# A minibinder against a nucleotidyltransferase domain

The binder covers one face of a target helix, where nonpolar side chains lie among charged ones, along with a neighbouring strand and the short helix beyond it. The target is a polymerase beta nucleotidyltransferase domain-containing protein from Bacteroidota.

Target sequence: MQPDLNKLLDLEKLIPLLENHQVNKAYLFGSILNENFDSNTSDFDFLVEIDEADPLVKGELLISLWDKLESLTNRKVDLLTPESLTNPILKKSIDANKMKIYDRSGAEVFD

Starting binder, 80 residues: SERELEKRIVLLLRRALREARRARAAGDEYRYQRFLNLVNLSLERMDLAREAFRELGIQPGDDLEEVFERLLRVFERRVQ

Every structure and every verdict on binding here comes from computation, with no experiment behind it.

On the target, P55, L56, G59, L62, I63 and W66 form a nonpolar stripe, bordered by the acidic D54, E60, D67 and E70. The target's strand carries D78, and its short helix carries E83 and S84. The binder meets this surface with its first two helices. Each round mutates the baseline, meaning the best design so far, and is compared with it. Residues belong to the binder unless marked as the target's.

## The second helix and the target's short helix

Q: Round 1 combines Y30E, L41E and R45G. Y30 hydrogen-bonds to target D78, L41 rests on target S84, and R45 lies against target P55. Are these mutations predicted to be tolerated without loss of affinity?

A: No, predicted affinity falls, and the starting design remains the baseline. The variant cannot be placed reliably on the target. Added negative charge near target D78 and E83 may contribute, as may a flexible glycine in the helix.

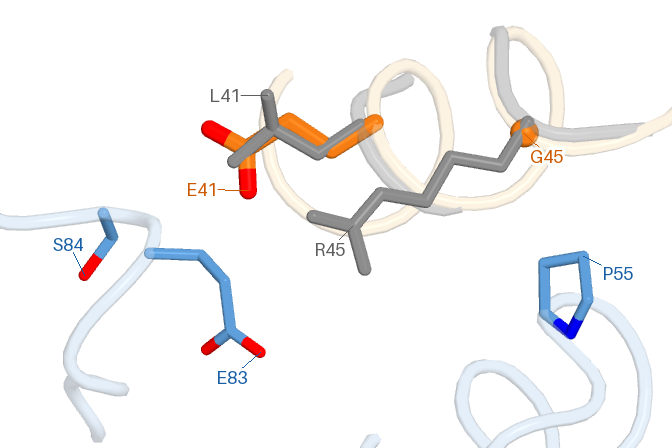
R45G and L41E on the earlier pose, near target P55, E83 and S84, with old side chains gray, new ones orange and target residues blue. Each close-up shows one of several predicted models, with close polar atoms joined by dashes; the text counts only contacts that most of the models share.

Q: Round 2 makes S42Q, where the small serine only grazes target P55 and G59. Does this strengthen the modelled binding?

A: Yes, modelled binding is far stronger, and S42Q enters the baseline. Glutamine fits against target P55, K58, G59 and L62 and hydrogen-bonds to target E83, although Y30 loses its bond to target D78. The longer side chain probably fills an empty space while giving its amide a polar partner.

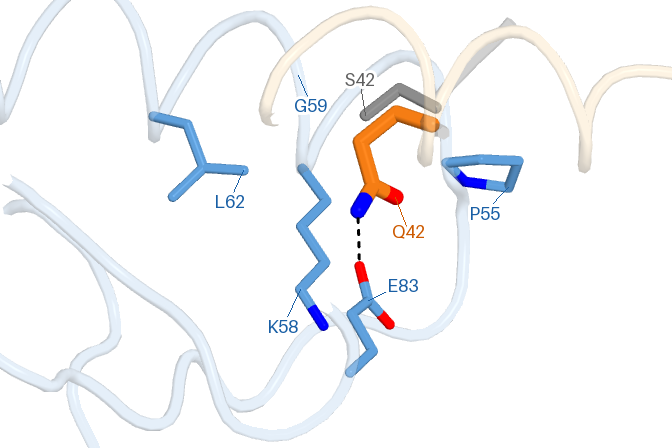
S42Q with target P55, K58, G59, L62 and E83.

## Around target L56

Q: Round 3 makes I9W in the first helix, where isoleucine just brushes target L56. Is the interaction likely to be reinforced?

A: No, it is predicted to be severely undermined, so I9 stays. Tryptophan makes no more contact with target L56 than isoleucine does, and R31 loses its packing against target W66 and K76. The bulky ring may shift the binder, but the local contacts do not explain so large a loss.

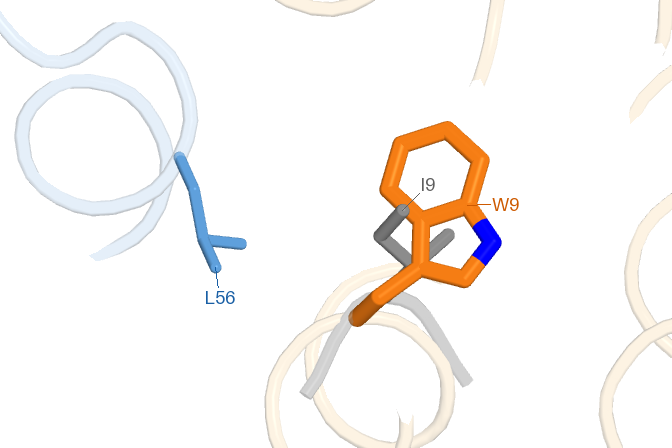
I9W beside target L56.

Q: Round 4 combines L5V, V39F and M46W. L5 skims target L56, V39 sits on target I63, and M46, in the loop after the second helix, covers target P55 and L56. What would you expect against the target?

A: Much weaker binding is expected, so none is kept. No dependable bound arrangement emerges. Large rings at positions 39 and 46 may crowd sites that are already filled, though the three effects cannot be separated.

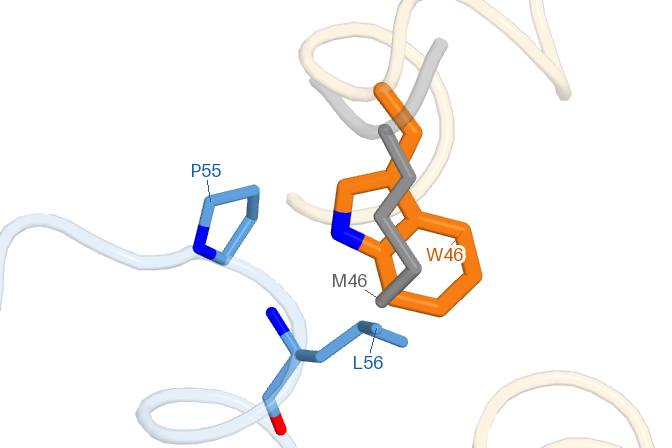
M46W with target P55 and L56.

Q: Round 5 makes L5W alone, replacing a leucine that scarcely reaches target L56. Would this variant be expected to bind less well than the baseline?

A: Yes, weaker binding is predicted, and L5 stays. Tryptophan does lie against target D54 and L56, but R15, E19 and R31 each lose packing farther along the interface. Contact gained at one end may come at the expense of the other.

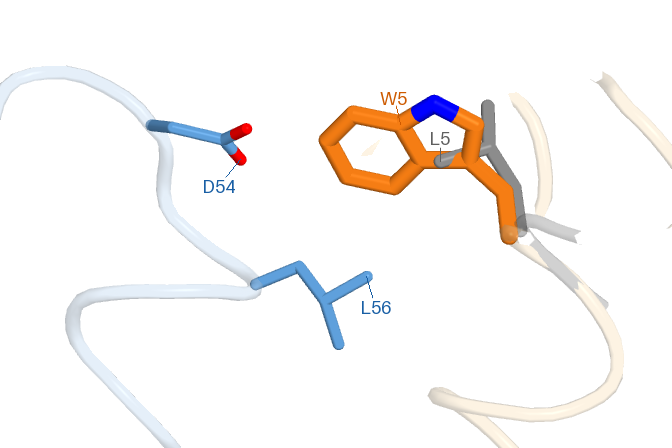
L5W with target D54 and L56.

## Along the nonpolar stripe

Q: Round 6 combines L12R, L38F and Q42I. L12 lies over target G59, E60 and I63, L38 meets target L62, L79, L80 and T81, and Q42 bonds to target E83. Would this variant hurt the binder's predicted grip?

A: Yes, the predicted grip weakens sharply, and the baseline stands. The modelled complex is too uncertain to supply contacts. Plausible causes include a charge forced onto the stripe, crowding at position 38 and the missing glutamine hydrogen bond.

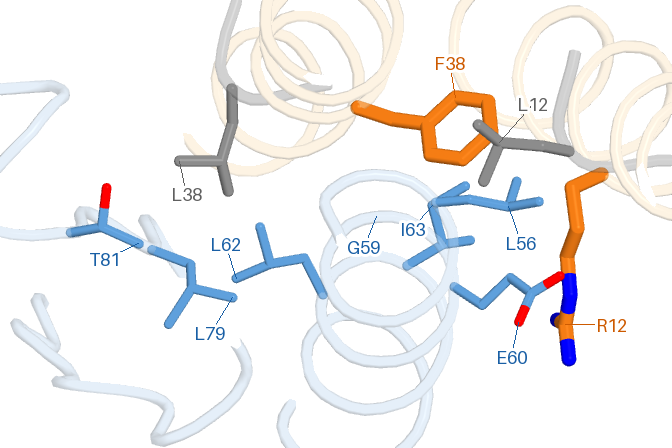
L12R and L38F on the earlier pose, with target G59, E60, L62, I63, L79 and T81.

Q: Round 7 combines R8Y, R31I and L41F. R8 forms a salt bridge with target E60, R31 forms one with target E70, and L41 touches target E83 and S84. Is this set tolerated without loss of computed affinity?

A: No, computed affinity drops steeply, and the set is discarded. The binder finds no convincing position. Removing two arginines that pair with the acidic border is a reasonable explanation, although neither mutation is tested alone.

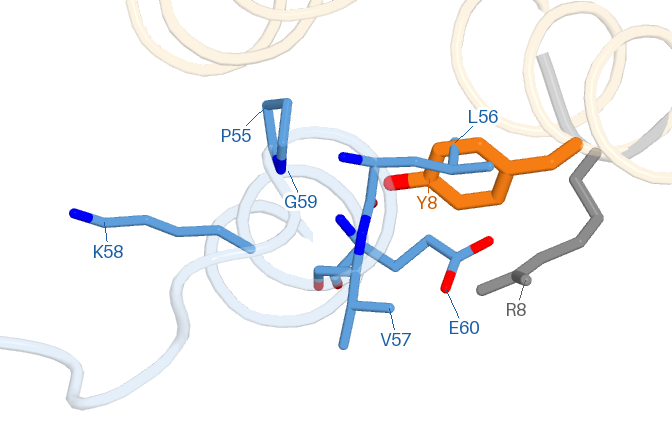
R8Y on the earlier pose, beside target P55 through E60.

Q: Round 8 makes A16Y in the first helix, where alanine lightly touches target I63. Does this strengthen predicted binding?

A: No, predicted binding gets far weaker, and A16 stays. There is no trustworthy complex to inspect, but tyrosine probably has too little room here. Light contact need not mean that there is space to fill.

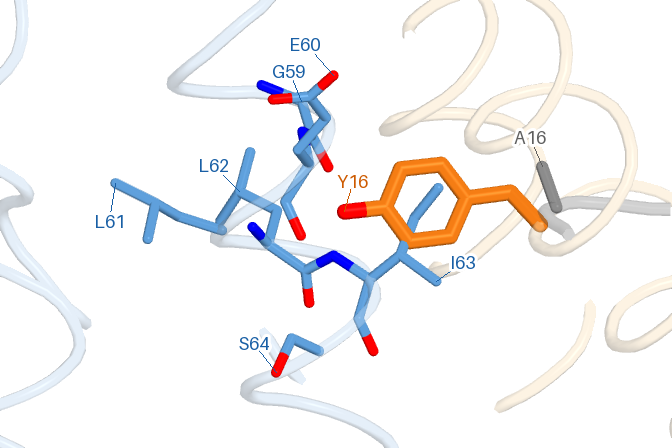
A16Y on the earlier pose, beside target G59 through S64.

Q: Round 9 combines E19D, Q42K and M46F. E19 touches target W66 near target D67, Q42 bonds to target E83, and M46 rests on target P55 and L56. Is the interaction likely to be reinforced?

A: No, the prediction has it badly undermined, and the baseline is unchanged. With the binding geometry unresolved, the cause is open. Lysine at position 42 might be repelled by target K58, and rigid phenylalanine might fit less well than flexible methionine.

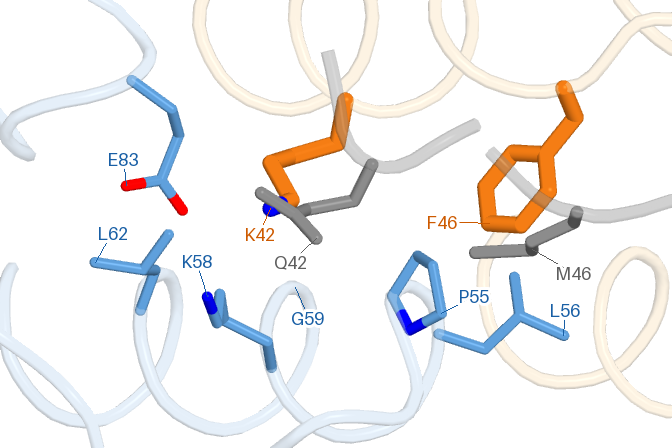
Q42K and M46F with target P55, L56, K58, G59, L62 and E83.

Q: Round 10 makes L38D, replacing a leucine nestled against target L62, L79, L80 and T81. What would you expect of this variant?

A: Binding is expected to be roughly unchanged, so the baseline keeps L38. Aspartate gives up those contacts and only grazes target S84. Meanwhile R8 switches its salt bridge from target E60 to target D54, and R15 pairs with target E60. These adjustments may offset the lost packing.

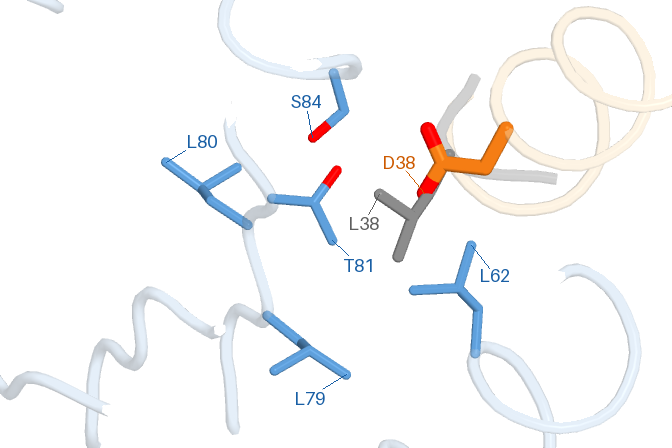
L38D with target L62, L79, L80, T81 and S84.

Q: Round 11 makes R15Y in the first helix, where arginine lies across target I63 and S64. Would one anticipate poorer computed binding than the baseline's?

A: Yes, much weaker binding is predicted, and R15 stays. Tyrosine keeps contact with target I63 but not target S64, and packing shifts elsewhere. Losing a positive charge between target E60 and D67 may matter more than these modest changes.

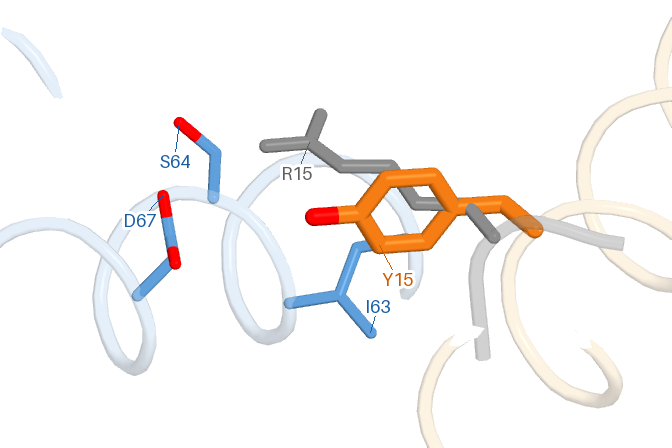
R15Y with target I63, S64 and D67.

Q: Round 12 combines L41D, Q42L and R45G. All three old residues engage target E83: L41 by packing, Q42 by a hydrogen bond and R45 by a salt bridge. Would this variant hurt the modelled grip?

A: Yes, modelled binding weakens greatly, and none is carried forward. No reliable docking is found. Together, the mutations remove two polar partners of target E83 and put a like charge nearby, which probably contributes.

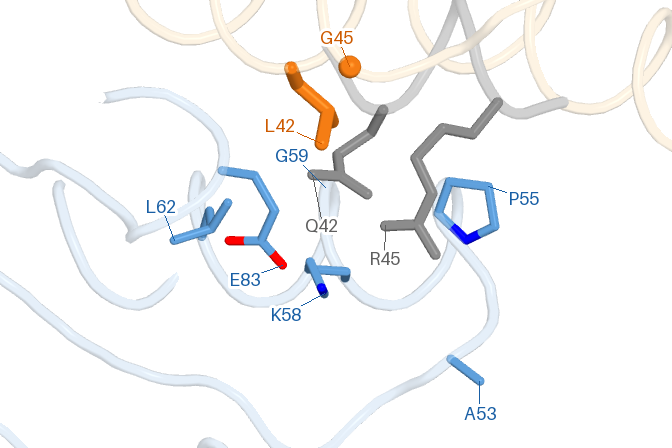
Q42L and R45G with target P55, K58, G59, L62 and E83.

## Target W66 and the acidic border

Q: Round 13 makes E19D alone. This first-helix glutamate leans on target W66, close to the like charge of target D67. Is the mutation tolerated without loss of predicted affinity?

A: Yes, and predicted affinity even improves, so D19 joins Q42 in the baseline. Aspartate still touches target W66 and remains near target D67. A shorter side chain might ease repulsion, but the contacts do not explain the gain.

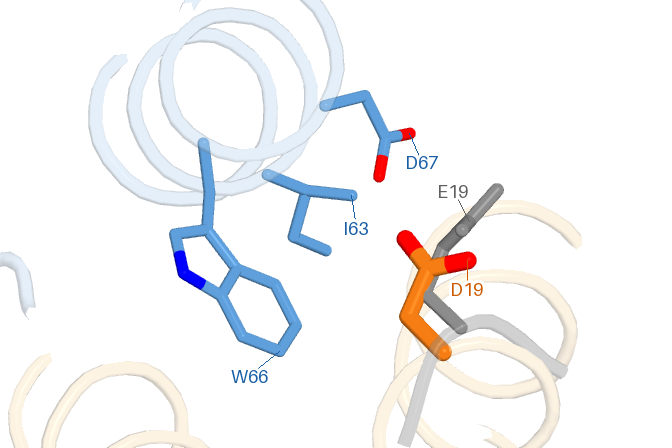
E19D with target I63, W66 and D67.

Q: Round 14 makes D19K, reversing the charge of the aspartate beside target W66 and D67. Does this strengthen computed binding?

A: No, computed binding stays about the same, and the baseline keeps D19. Lysine forms salt bridges with target D67 and E70, while R31 trades target E70 for target D43. Competition for partners, or the cost of stripping water from charges, may cancel the benefit.

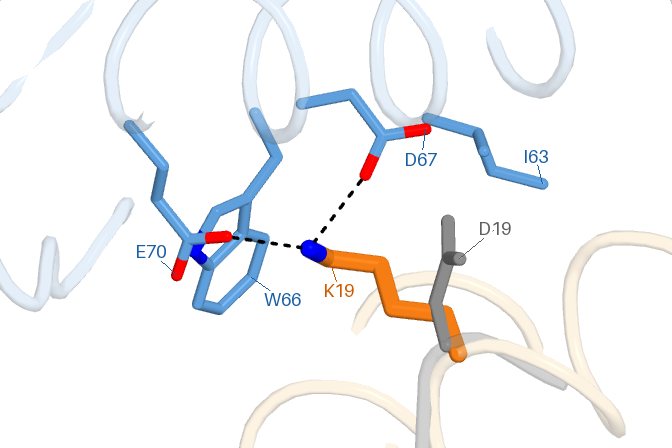
D19K with target I63, W66, D67 and E70.

Q: Round 15 combines R8H, D19K and R45A. R8 pairs with target E60, D19 touches target W66, and R45 pairs with target E83. Is the interaction likely to be reinforced?

A: No, it is predicted to be undermined, and the baseline holds. K19 again bridges target D67 and E70. H8 still touches target L56 and A45 target P55, but both arginine salt bridges are gone. Since D19K alone is about neutral, one or both arginine replacements probably cause the decline.

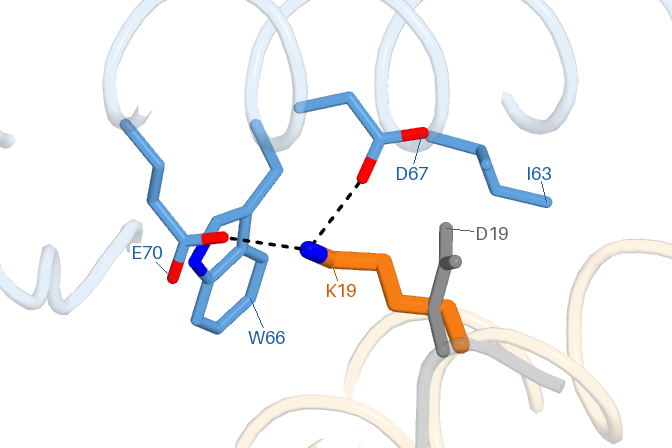
D19K in this variant, with target I63, W66, D67 and E70.

Q: Round 16 combines R8P, Y30D and L38H. R8 contacts target L56 and E60, Y30 only brushes target D78, and L38 meets target L62, L79 and T81. What would you expect from these together?

A: Far weaker binding is expected, leaving the baseline as it is. The variant's placement is too doubtful to interpret. Proline may disrupt the first helix as well as remove a salt bridge, and D30 may repel target D78.

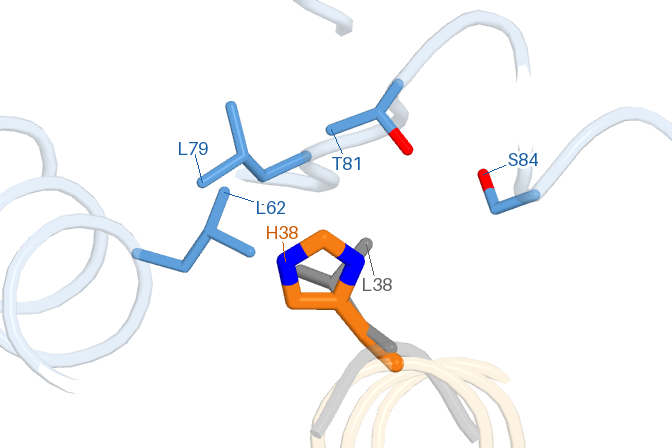
L38H on the earlier pose, with target L62, L79, T81 and S84.

Q: Round 17 combines L5Y, D19K and A23F, all in the first helix. L5 skims target L56, while D19 rests on target W66 and A23 hardly reaches that ring. Would this variant be expected to bind less well than the baseline?

A: No, better binding is predicted, and all three enter the baseline. Y5 lies against target D54 and L56 and hydrogen-bonds to the former, K19 bridges target D67 and E70, and F23 settles on target W66. Because D19K alone changes little, the aromatic residues plausibly contribute, but neither can be credited individually.

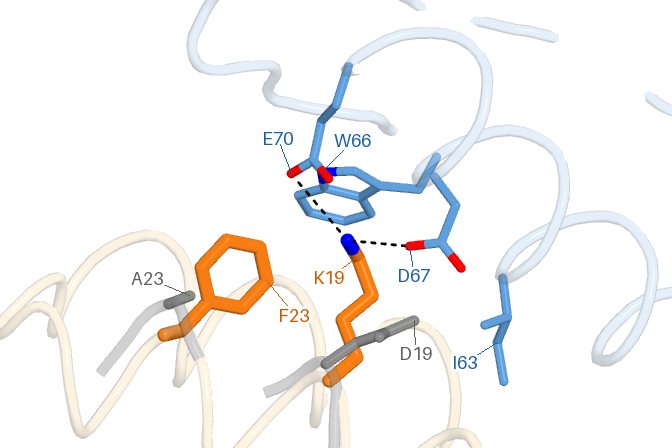
D19K and A23F with target I63, W66, D67 and E70.

## The whole interface

The best design overall comes from round 17. It differs from the start by L5Y, E19K, A23F and S42Q, and is predicted to bind far better, with a confidently modelled interface.

Final sequence: SEREYEKRIVLLLRRALRKARRFRAAGDEYRYQRFLNLVNLQLERMDLAREAFRELGIQPGDDLEEVFERLLRVFERRVQ

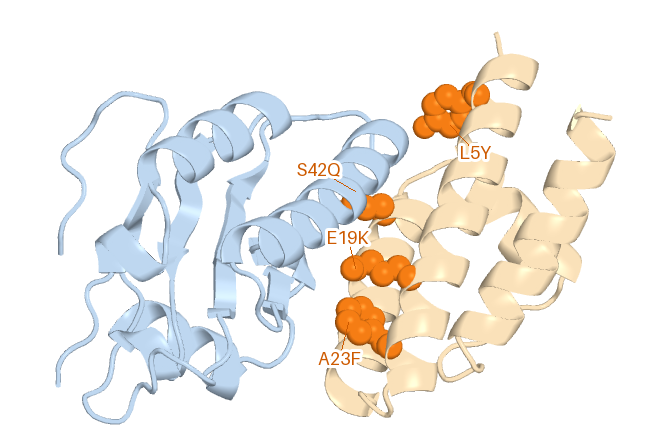
The final complex, with the target pale blue, the binder pale orange and side chains that differ from the start as orange spheres.

The predictions favor nonpolar cover for the target's stripe, supplied by L12, F35, L38, V39 and M46, although position 38 also tolerates aspartate. The clearest single gain is glutamine at position 42, which combines packing with a hydrogen bond to target E83.

Along the acidic border they favor arginine at position 15 and, on the evidence of combined mutations, at positions 8, 31 and 45. R34 pairs with target D78 but is untested. Position 19 does about equally well with aspartate or lysine, so extra salt bridges do not guarantee a gain. At the ends of the stripe, tyrosine at 5 and phenylalanine at 23 are favored in combination with K19.

The predictions disfavor tryptophan at positions 5 and 9, tyrosine at 15 and 16, and combinations that strip the partners from target E83 or put large rings at 39 and 46. They favor keeping position 16 small and adding bulk only where a side chain appears to have both room and a suitable partner.